The target is a eukaryotic fructose-bisphosphatase.

Target sequence: MQEHPLQGEEQKKLDVLSNEVFVKALVSSGRTCVLVSEENEEAIFVDPALRGKYCVCFDPLDGSSNIDCGVSIGTIFGIYMIKDKDNVSLEDVLQPGTHMLAAGYCMYGSSCTLVLSTGNGVNGFTLDPSLGEFILTHPNIKIPKKGKIYSVNEGNARNWDGPTTKYVEKCKFPQDGSSPKSLRYIGSVLYEVFPMSFLMEQAGGQAFTGKQRALELAPTKLHDRSPVFLGSYHDVEEIKALYASESSSA

Starting nanobody, numbered sequentially along its chain: QVQLVESGGGSVQAGGSLRLSCAASGSTFIFVVTAWFRQAPGKGREGVAVIIARPLYTDAVKGRFTISQDNAKNTLYLQMNSLKPEDTAMYYCAAIVRKQSSSSSPSGINLDYWGQGTQVTVSS

Predicted structure:
Amino acid sequence: MQEHPLQGEEQKKLDVLSNEVFVKALVSSGRTCVLVSEENEEAIFVDPALRGKYCVCFDPLDGSSNIDCGVSIGTIFGIYMIKDKDNVSLEDVLQPGTHMLAAGYCMYGSSCTLVLSTGNGVNGFTLDPSLGEFILTHPNIKIPKKGKIYSVNEGNARNWDGPTTKYVEKCKFPQDGSSPKSLRYIGSVLYEVFPMSFLMEQAGGQAFTGKQRALELAPTKLHDRSPVFLGSYHDVEEIKALYASESSSA
Amino acid sequence: QVQLVESGGGSVQAGGSLRLSCAASGSTFIFVVTAWFRQAPGKGREGVAVIIARPLYTDAVKGRFTISQDNAKNTLYLQMNSLKPEDTAMYYCAAIVRKQSSSSSPSGINLDYWGQGTQVTVSS
């Protein structure tokens, strides 16, 4: 007779609660004028009394729907500046990724790692549970120009399982050197592909859709999706060459 | 495979305190996201507090409630102070977990797990 809590339409999931808390924090910051969240079908326009000049596109709990691949759960975000915060429209949100100012990724689990770029390289931070603060633990993260996309080569630096390596584990490629070592992923443009591509490029790698540089995509809808190859500079060059040869042979 | 069981509910006068516990059992695991929800009579379920990287709270409980967890005991807590009659509700804990393995890769992230709830009643 009494309905079980997990079966009603009034049930809220953790991703919804997390989204509500993130939205409230971003709105109350006084720094934003428009938000795009994976959990909201429409953009959230901030009350004029609270507006700042930034747009934040984010996925509050990325990886929760794609768990069979062993992907960690995290928050992914990208930040843009809106030219006229007092006259914001949907078109201001649908910008190419080349206009992004900053991007970051938090990975949750036994520890919390923040990977962040503001356009001058990529830095990694780890939450110190005894201090309750983020500590810079991985300054100036770089992707090798060729080879291992997810290579974390120095001792405890292995903790850089950040967004640049997030999807390598989904696509188990042979390591005999005859196969591509890059990662292919299909994701949401504004709050997955653009932030991940921004971080990859800032770390010296590349992001390619199969047709163009990923950051040059021109989204037409808030929740547009695109394939993306993420990898070292030279590994992605090999992928580009494969796509070029297939087109010319037609 | 993970079961969540709440305890610590009960009746208390306004201004009082209660501490809710949520014990998780099953295979060895790590909490990834943990939260408390509540549902008052005649209302929908609403979030109260969540731990993602650090504790976060809705405006209704900010400053009065504290969410915490003890990973060694696989237990989530909600310390509720300065209770008000409007805090009367069934309280549920919820979690996303990852099975802990000896490998360096995460083995898998399970869907939301929920407890059965524990009643909190605050009289004026």

All structures and binding outcomes here come from a model, and none has been measured.

## Mutant 1

How does T58L, in the binder's CDR2, compare with the starting design, our first reference?

Prediction: It scores far below. Thr58 only grazes the target's Leu17, and with leucine the model finds no reliable binding arrangement. The longer side chain may not fit at this edge of the interface.

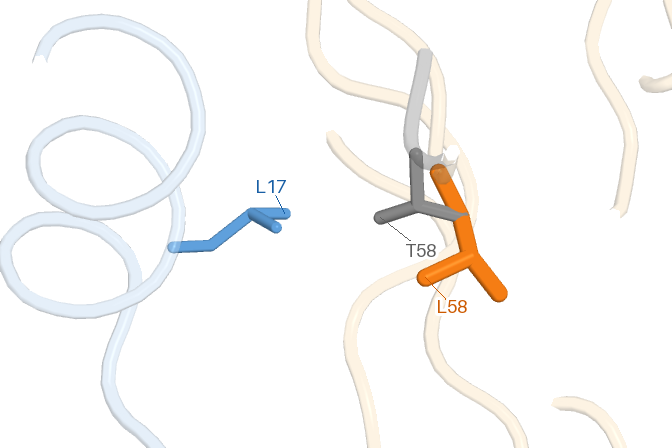
T58L laid onto the reference pose near target Leu17, with the old side chain gray, the new one orange and target residues blue. Here and below, any dashes link polar atoms that lie close in one sampled model; the text goes by what most predictions agree on, which may be fewer bonds.

## Mutant 2

What happens with V50L/R98G, in CDR2 and CDR3?

Prediction: The pair is expected to hurt. Binder Val50 rests against target Leu17, while binder Arg98 brushes target Ser72 and Tyr108. The mutant cannot be placed with confidence. Leucine could crowd the target's helix, or glycine could loosen CDR3, but the effects are not separable.

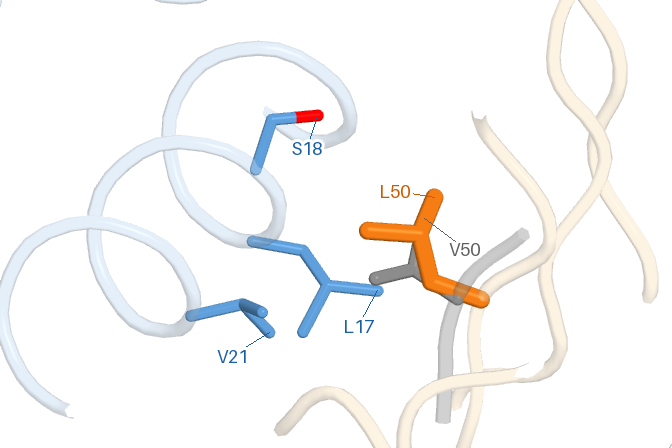
V50L with target Leu17, Ser18 and Val21.

## Mutant 3

What does A53S/S105T, in CDR2 and CDR3, do?

Prediction: The modelled interface deteriorates sharply. Binder Ala53 sits against Cys112 on a target strand, whereas binder Ser105 has no consistent partner. The mutant's position is uncertain. An added hydroxyl may suit the snug site at 53 poorly, though neither replacement is tested alone.

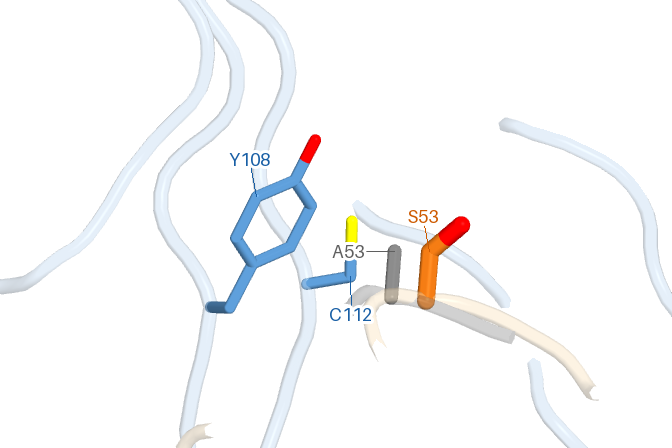
A53S with target Tyr108 and Cys112.

## Mutant 4

How does S107P, in CDR3, fare?

Prediction: Binding is improved in the model, and this mutant becomes the reference. Ser107 skims the target's Gly70, and the proline makes no lasting contact at this stage, so contacts do not explain the gain. Proline restricts the backbone and may steady the loop in a useful shape.

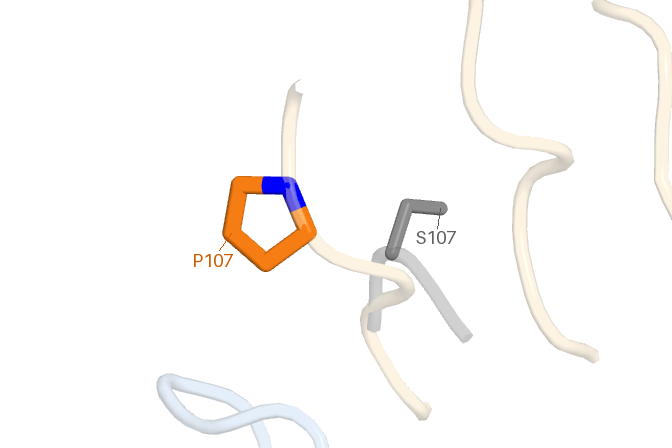
Close-up of S107P, with no target residue near enough to draw.

## Mutant 5

What follows from F31Q/V32Y, both in CDR1?

Prediction: The mutant scores far below the reference. Binder Phe31 lightly touches target Gly109 and Ser110, and binder Val32 nestles against target Ile73 and Tyr108. No dependable pose remains. Tyrosine may be too bulky for the valine's place, and losing the phenylalanine ring could also matter.

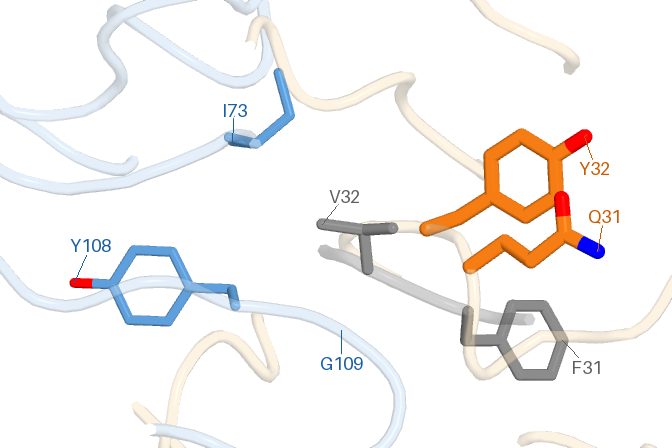
F31Q/V32Y laid onto the reference pose, with target Ile73, Tyr108 and Gly109.

## Mutant 6

What is the effect of A95N, at the base of CDR3?

Prediction: It is expected to hurt badly. Ala95 makes only glancing contact with target Leu14, and the asparagine mutant has no well-defined placement. A larger, polar group may disturb the nanobody's own packing beneath the loop.

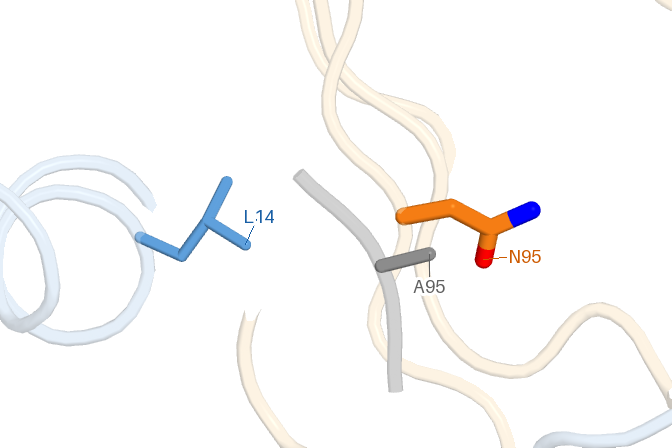
A95N with target Leu14.

## Mutant 7

How does the binder respond to V32D, in CDR1?

Prediction: Predicted binding is greatly reduced. Val32 offers a nonpolar surface to target Ile73 and Tyr108, and with aspartate the model cannot settle on a complex. Shielding a carboxylate from water there is probably costly. Together with the tyrosine mutant, this suggests a need for something compact and hydrophobic.

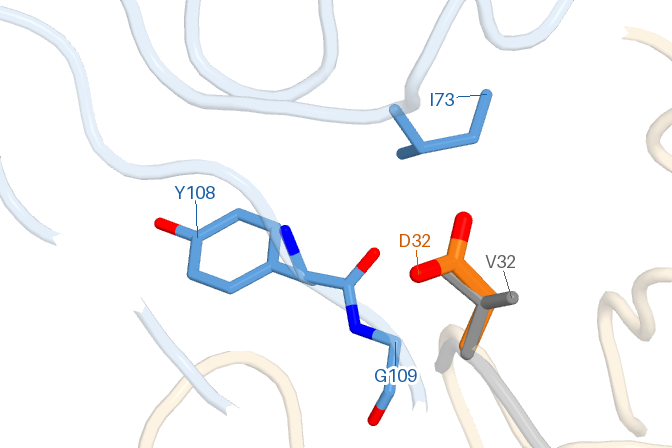
V32D laid onto the reference pose, with target Ile73, Tyr108 and Gly109.

## Mutant 8

What comes of A35L, at the end of CDR1?

Prediction: The modelled interface deteriorates severely. Ala35 just reaches target Leu14 and Leu17, and the leucine version cannot be positioned reliably. Although the chemistry matches, there may be room only for a small side chain against this helix.

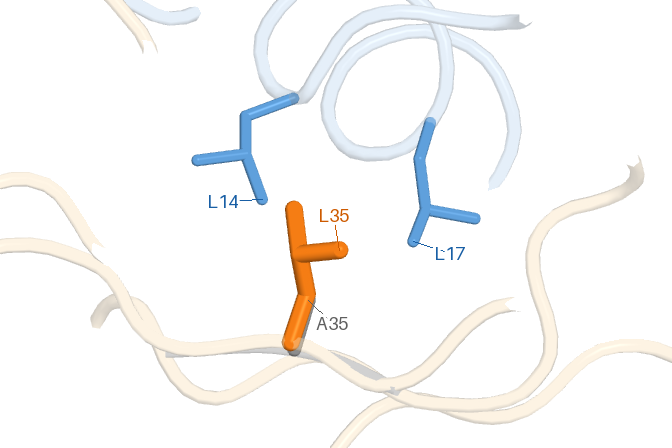
A35L laid onto the reference pose, with target Leu14 and Leu17.

## Mutant 9

Where does V33E, in CDR1, leave the design?

Prediction: It scores far below the reference. Val33 leans on the target's Leu61, and glutamate leaves the pose unresolved. The likely problem is a charge entering a largely hydrophobic site, with repulsion from nearby target Asp15 a possible further cost.

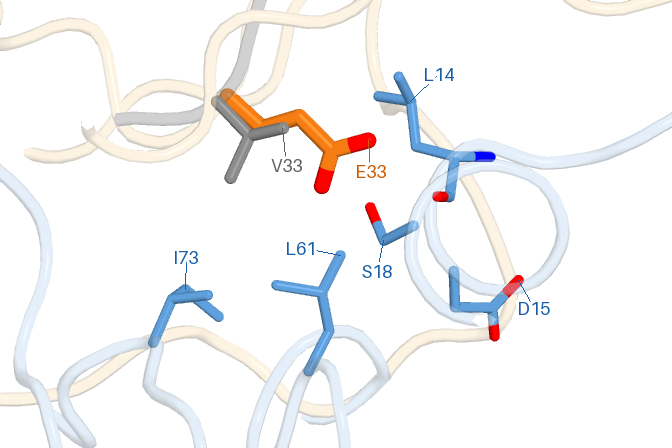
V33E laid onto the reference pose, with target Leu14, Asp15, Ser18, Leu61 and Ile73.

## Mutant 10

What does D59I, in CDR2, change?

Prediction: A large loss of binding is expected. Asp59 lies against the target's Lys24 and forms a salt bridge with it. Isoleucine cannot supply that charge pairing, which plausibly explains why the model no longer places the binder with confidence.

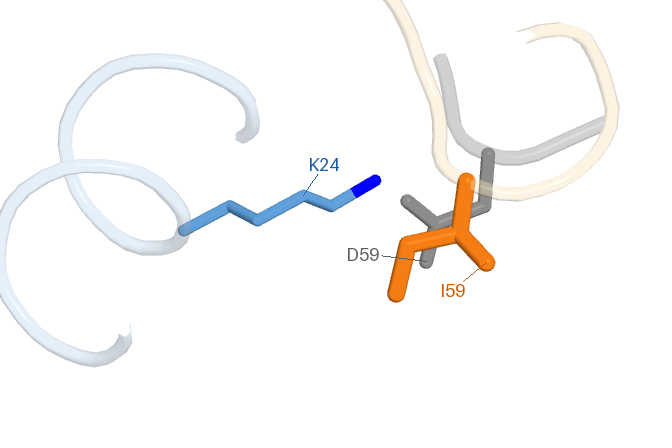
D59I with target Lys24.

## Mutant 11

How does D112L, late in CDR3, compare?

Prediction: The modelled interface improves greatly, making this the new reference. Asp112 has no regular target partner, whereas Leu112 settles against target Glu10 and Gln11. Leucine can cover the nonpolar stems of these side chains, and removing a negative charge near Glu10 may ease repulsion.

Other contacts shift too. Binder Trp114 gains a hydrogen bond to target Glu10, and binder Arg45 meets target Lys13. Binder Val33 trades target Leu61 for Leu14, while binder Ala94 loses its packing with that same Leu14.

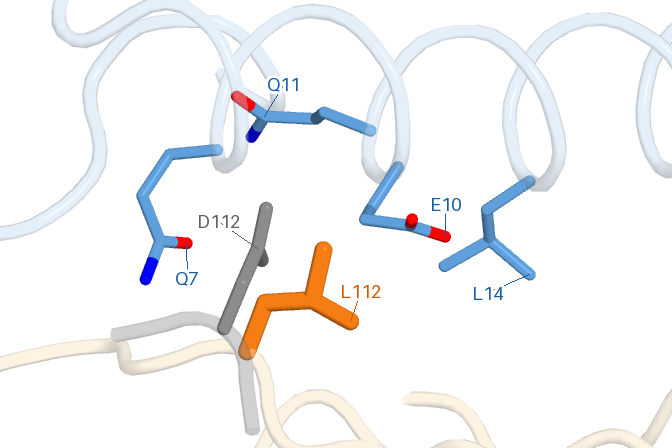
D112L with target Gln7, Glu10, Gln11 and Leu14.

## Mutant 12

What happens with I109K, in CDR3?

Prediction: Predicted binding is essentially unchanged, so the reference stays. Ile109 now only brushes target Asp68, and lysine makes fuller contact with it. The charges are complementary, but no salt bridge appears, and the closer contact brings no clear benefit.

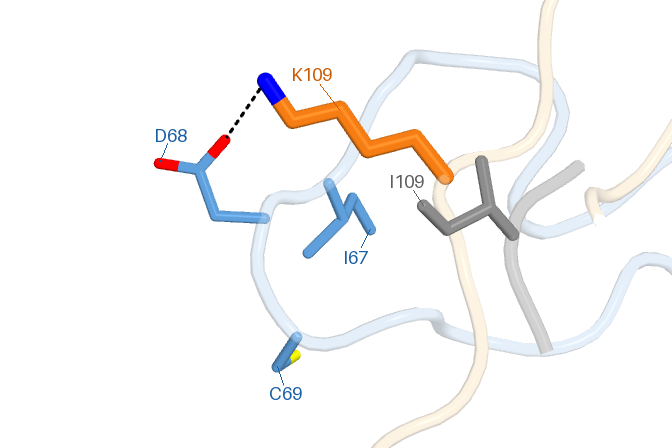
I109K with target Ile67, Asp68 and Cys69.

## Mutant 13

And what about L111K, also in CDR3?

Prediction: It scores about level with the reference and is not kept. Leu111 has no persistent target contact, while lysine grazes target Ile67 and Asp68. Meanwhile, target Glu10 loses its packing with binder Leu112 and its hydrogen bond with binder Trp114. These changes may offset each other, or may simply matter little.

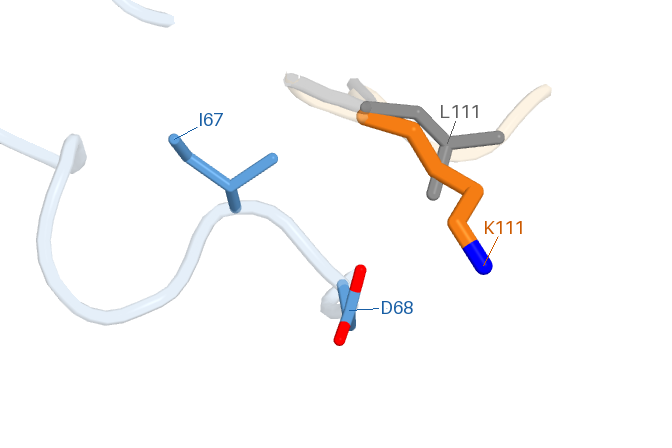
L111K with target Ile67 and Asp68.

## Mutant 14

What is the result of A53G/L56F, both in CDR2?

Prediction: The pair is expected to help, and it is carried forward as the reference. Binder Ala53 presses against target Tyr108 and Cys112, whereas glycine only skims these and Leu127. Binder Phe56 keeps the leucine's contact with target Val21 and adds Phe22, while binder Ile52 loses its packing with target Ser18.

The ring may cover this hydrophobic patch more fully, and glycine may let the loop adjust. Neither replacement can be credited separately.

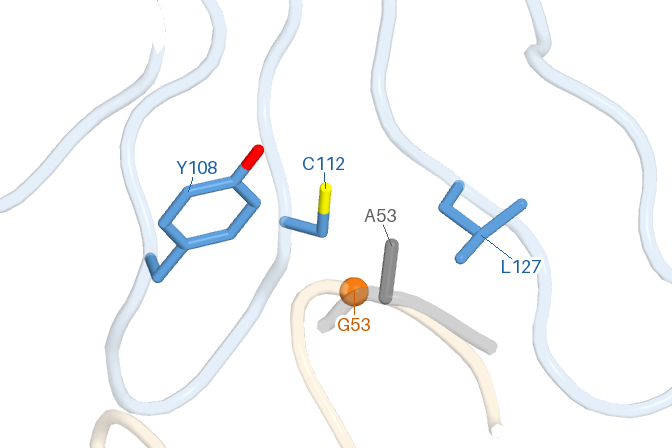
A53G with target Tyr108, Cys112 and Leu127.

## Mutant 15

How does F31S, in CDR1, turn out?

Prediction: Predicted binding is reduced. Phenylalanine and serine both make only marginal contact with target Gly109, so the contacts do not account for the drop. The ring may support the shape of CDR1, which would also fit the poor result of F31Q/V32Y.

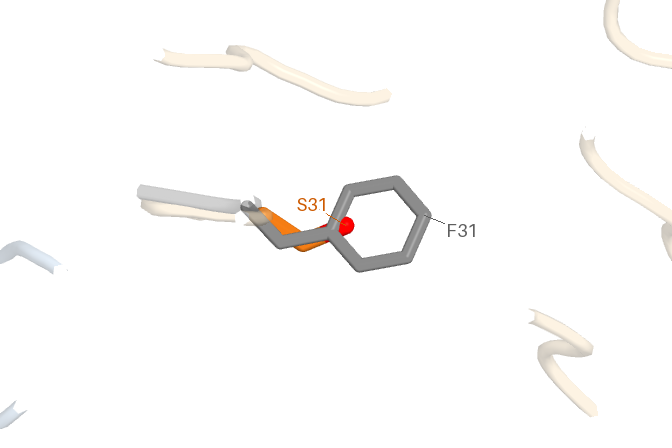
Close-up of F31S, with no target residue near enough to draw.

## Mutant 16

What does T58V/S105R, in CDR2 and CDR3, do?

Prediction: The modelled interface is about as good as before, and the reference stands. Binder Val58 grazes target Leu17 and Glu20 just as threonine does, and neither serine nor arginine at 105 holds a target contact. Binder Ile96 gains contact with target Ile67. Valine closely matches threonine's shape, which may explain why it is tolerated here while leucine was not.

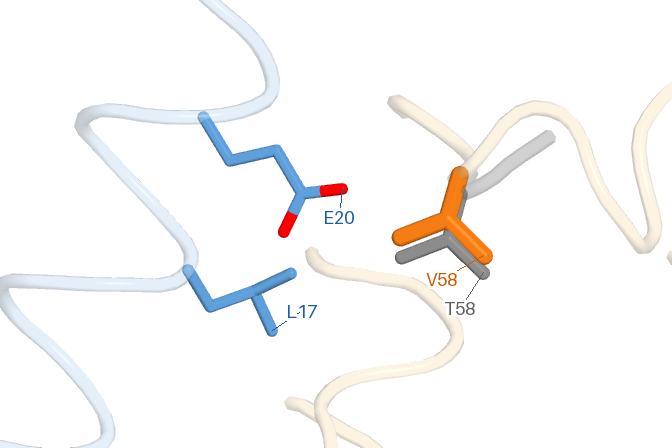
T58V with target Leu17 and Glu20.

## What does this target want from a binder?

The best design combines S107P, D112L and A53G/L56F. It scores far above the start, and its interface is predicted with confidence.

Final sequence: QVQLVESGGGSVQAGGSLRLSCAASGSTFIFVVTAWFRQAPGKGREGVAVIIGRPFYTDAVKGRFTISQDNAKNTLYLQMNSLKPEDTAMYYCAAIVRKQSSSSSPPGINLLYWGQGTQVTVSS

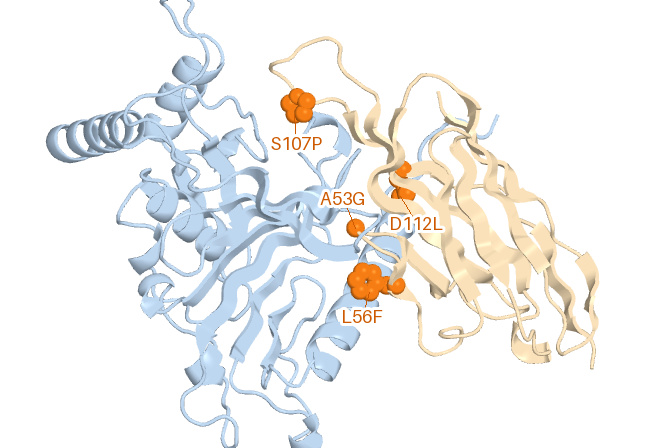
The final complex, with the target pale blue, the binder pale orange and side chains that differ from the start as orange spheres.

The predictions favor a close hydrophobic fit along the target helix bearing Leu14, Leu17, Val21 and Phe22. Binder Val33, Ile96, Val50 and Ile52 supply aliphatic surfaces, joined by the rings of framework Phe37 and CDR2 Phe56. Beside this helix, binder Val32 and Ile52 meet target Tyr108, Val32 also meets target Ile73, and binder Ile30 covers target Gly109 and Ser110.

At one end of the helix, the model favors an acidic residue at binder position 59, paired with target Lys24. At the other, it much prefers leucine to aspartate at binder position 112, against target Glu10 and Gln11. Framework Arg45 forms a salt bridge with that Glu10, and framework Trp114 lies against target Glu10 and Lys13.

In CDR3, proline is favored at 107, where it touches target Gly70 in the final model. Binder Asn110 contacts target Ile67 and Ile73 and hydrogen-bonds to the backbone of target Val71. Binder positions 109 and 111 accept lysine without predicted gain.

The predictions argue against negative charge at binder positions 32 and 33, leucine at 35 or 58, asparagine at 95, and giving up Phe31 or Asp59. Extra bulk at 32, 50 and 53 also looks unfavorable, though that evidence comes only from paired replacements.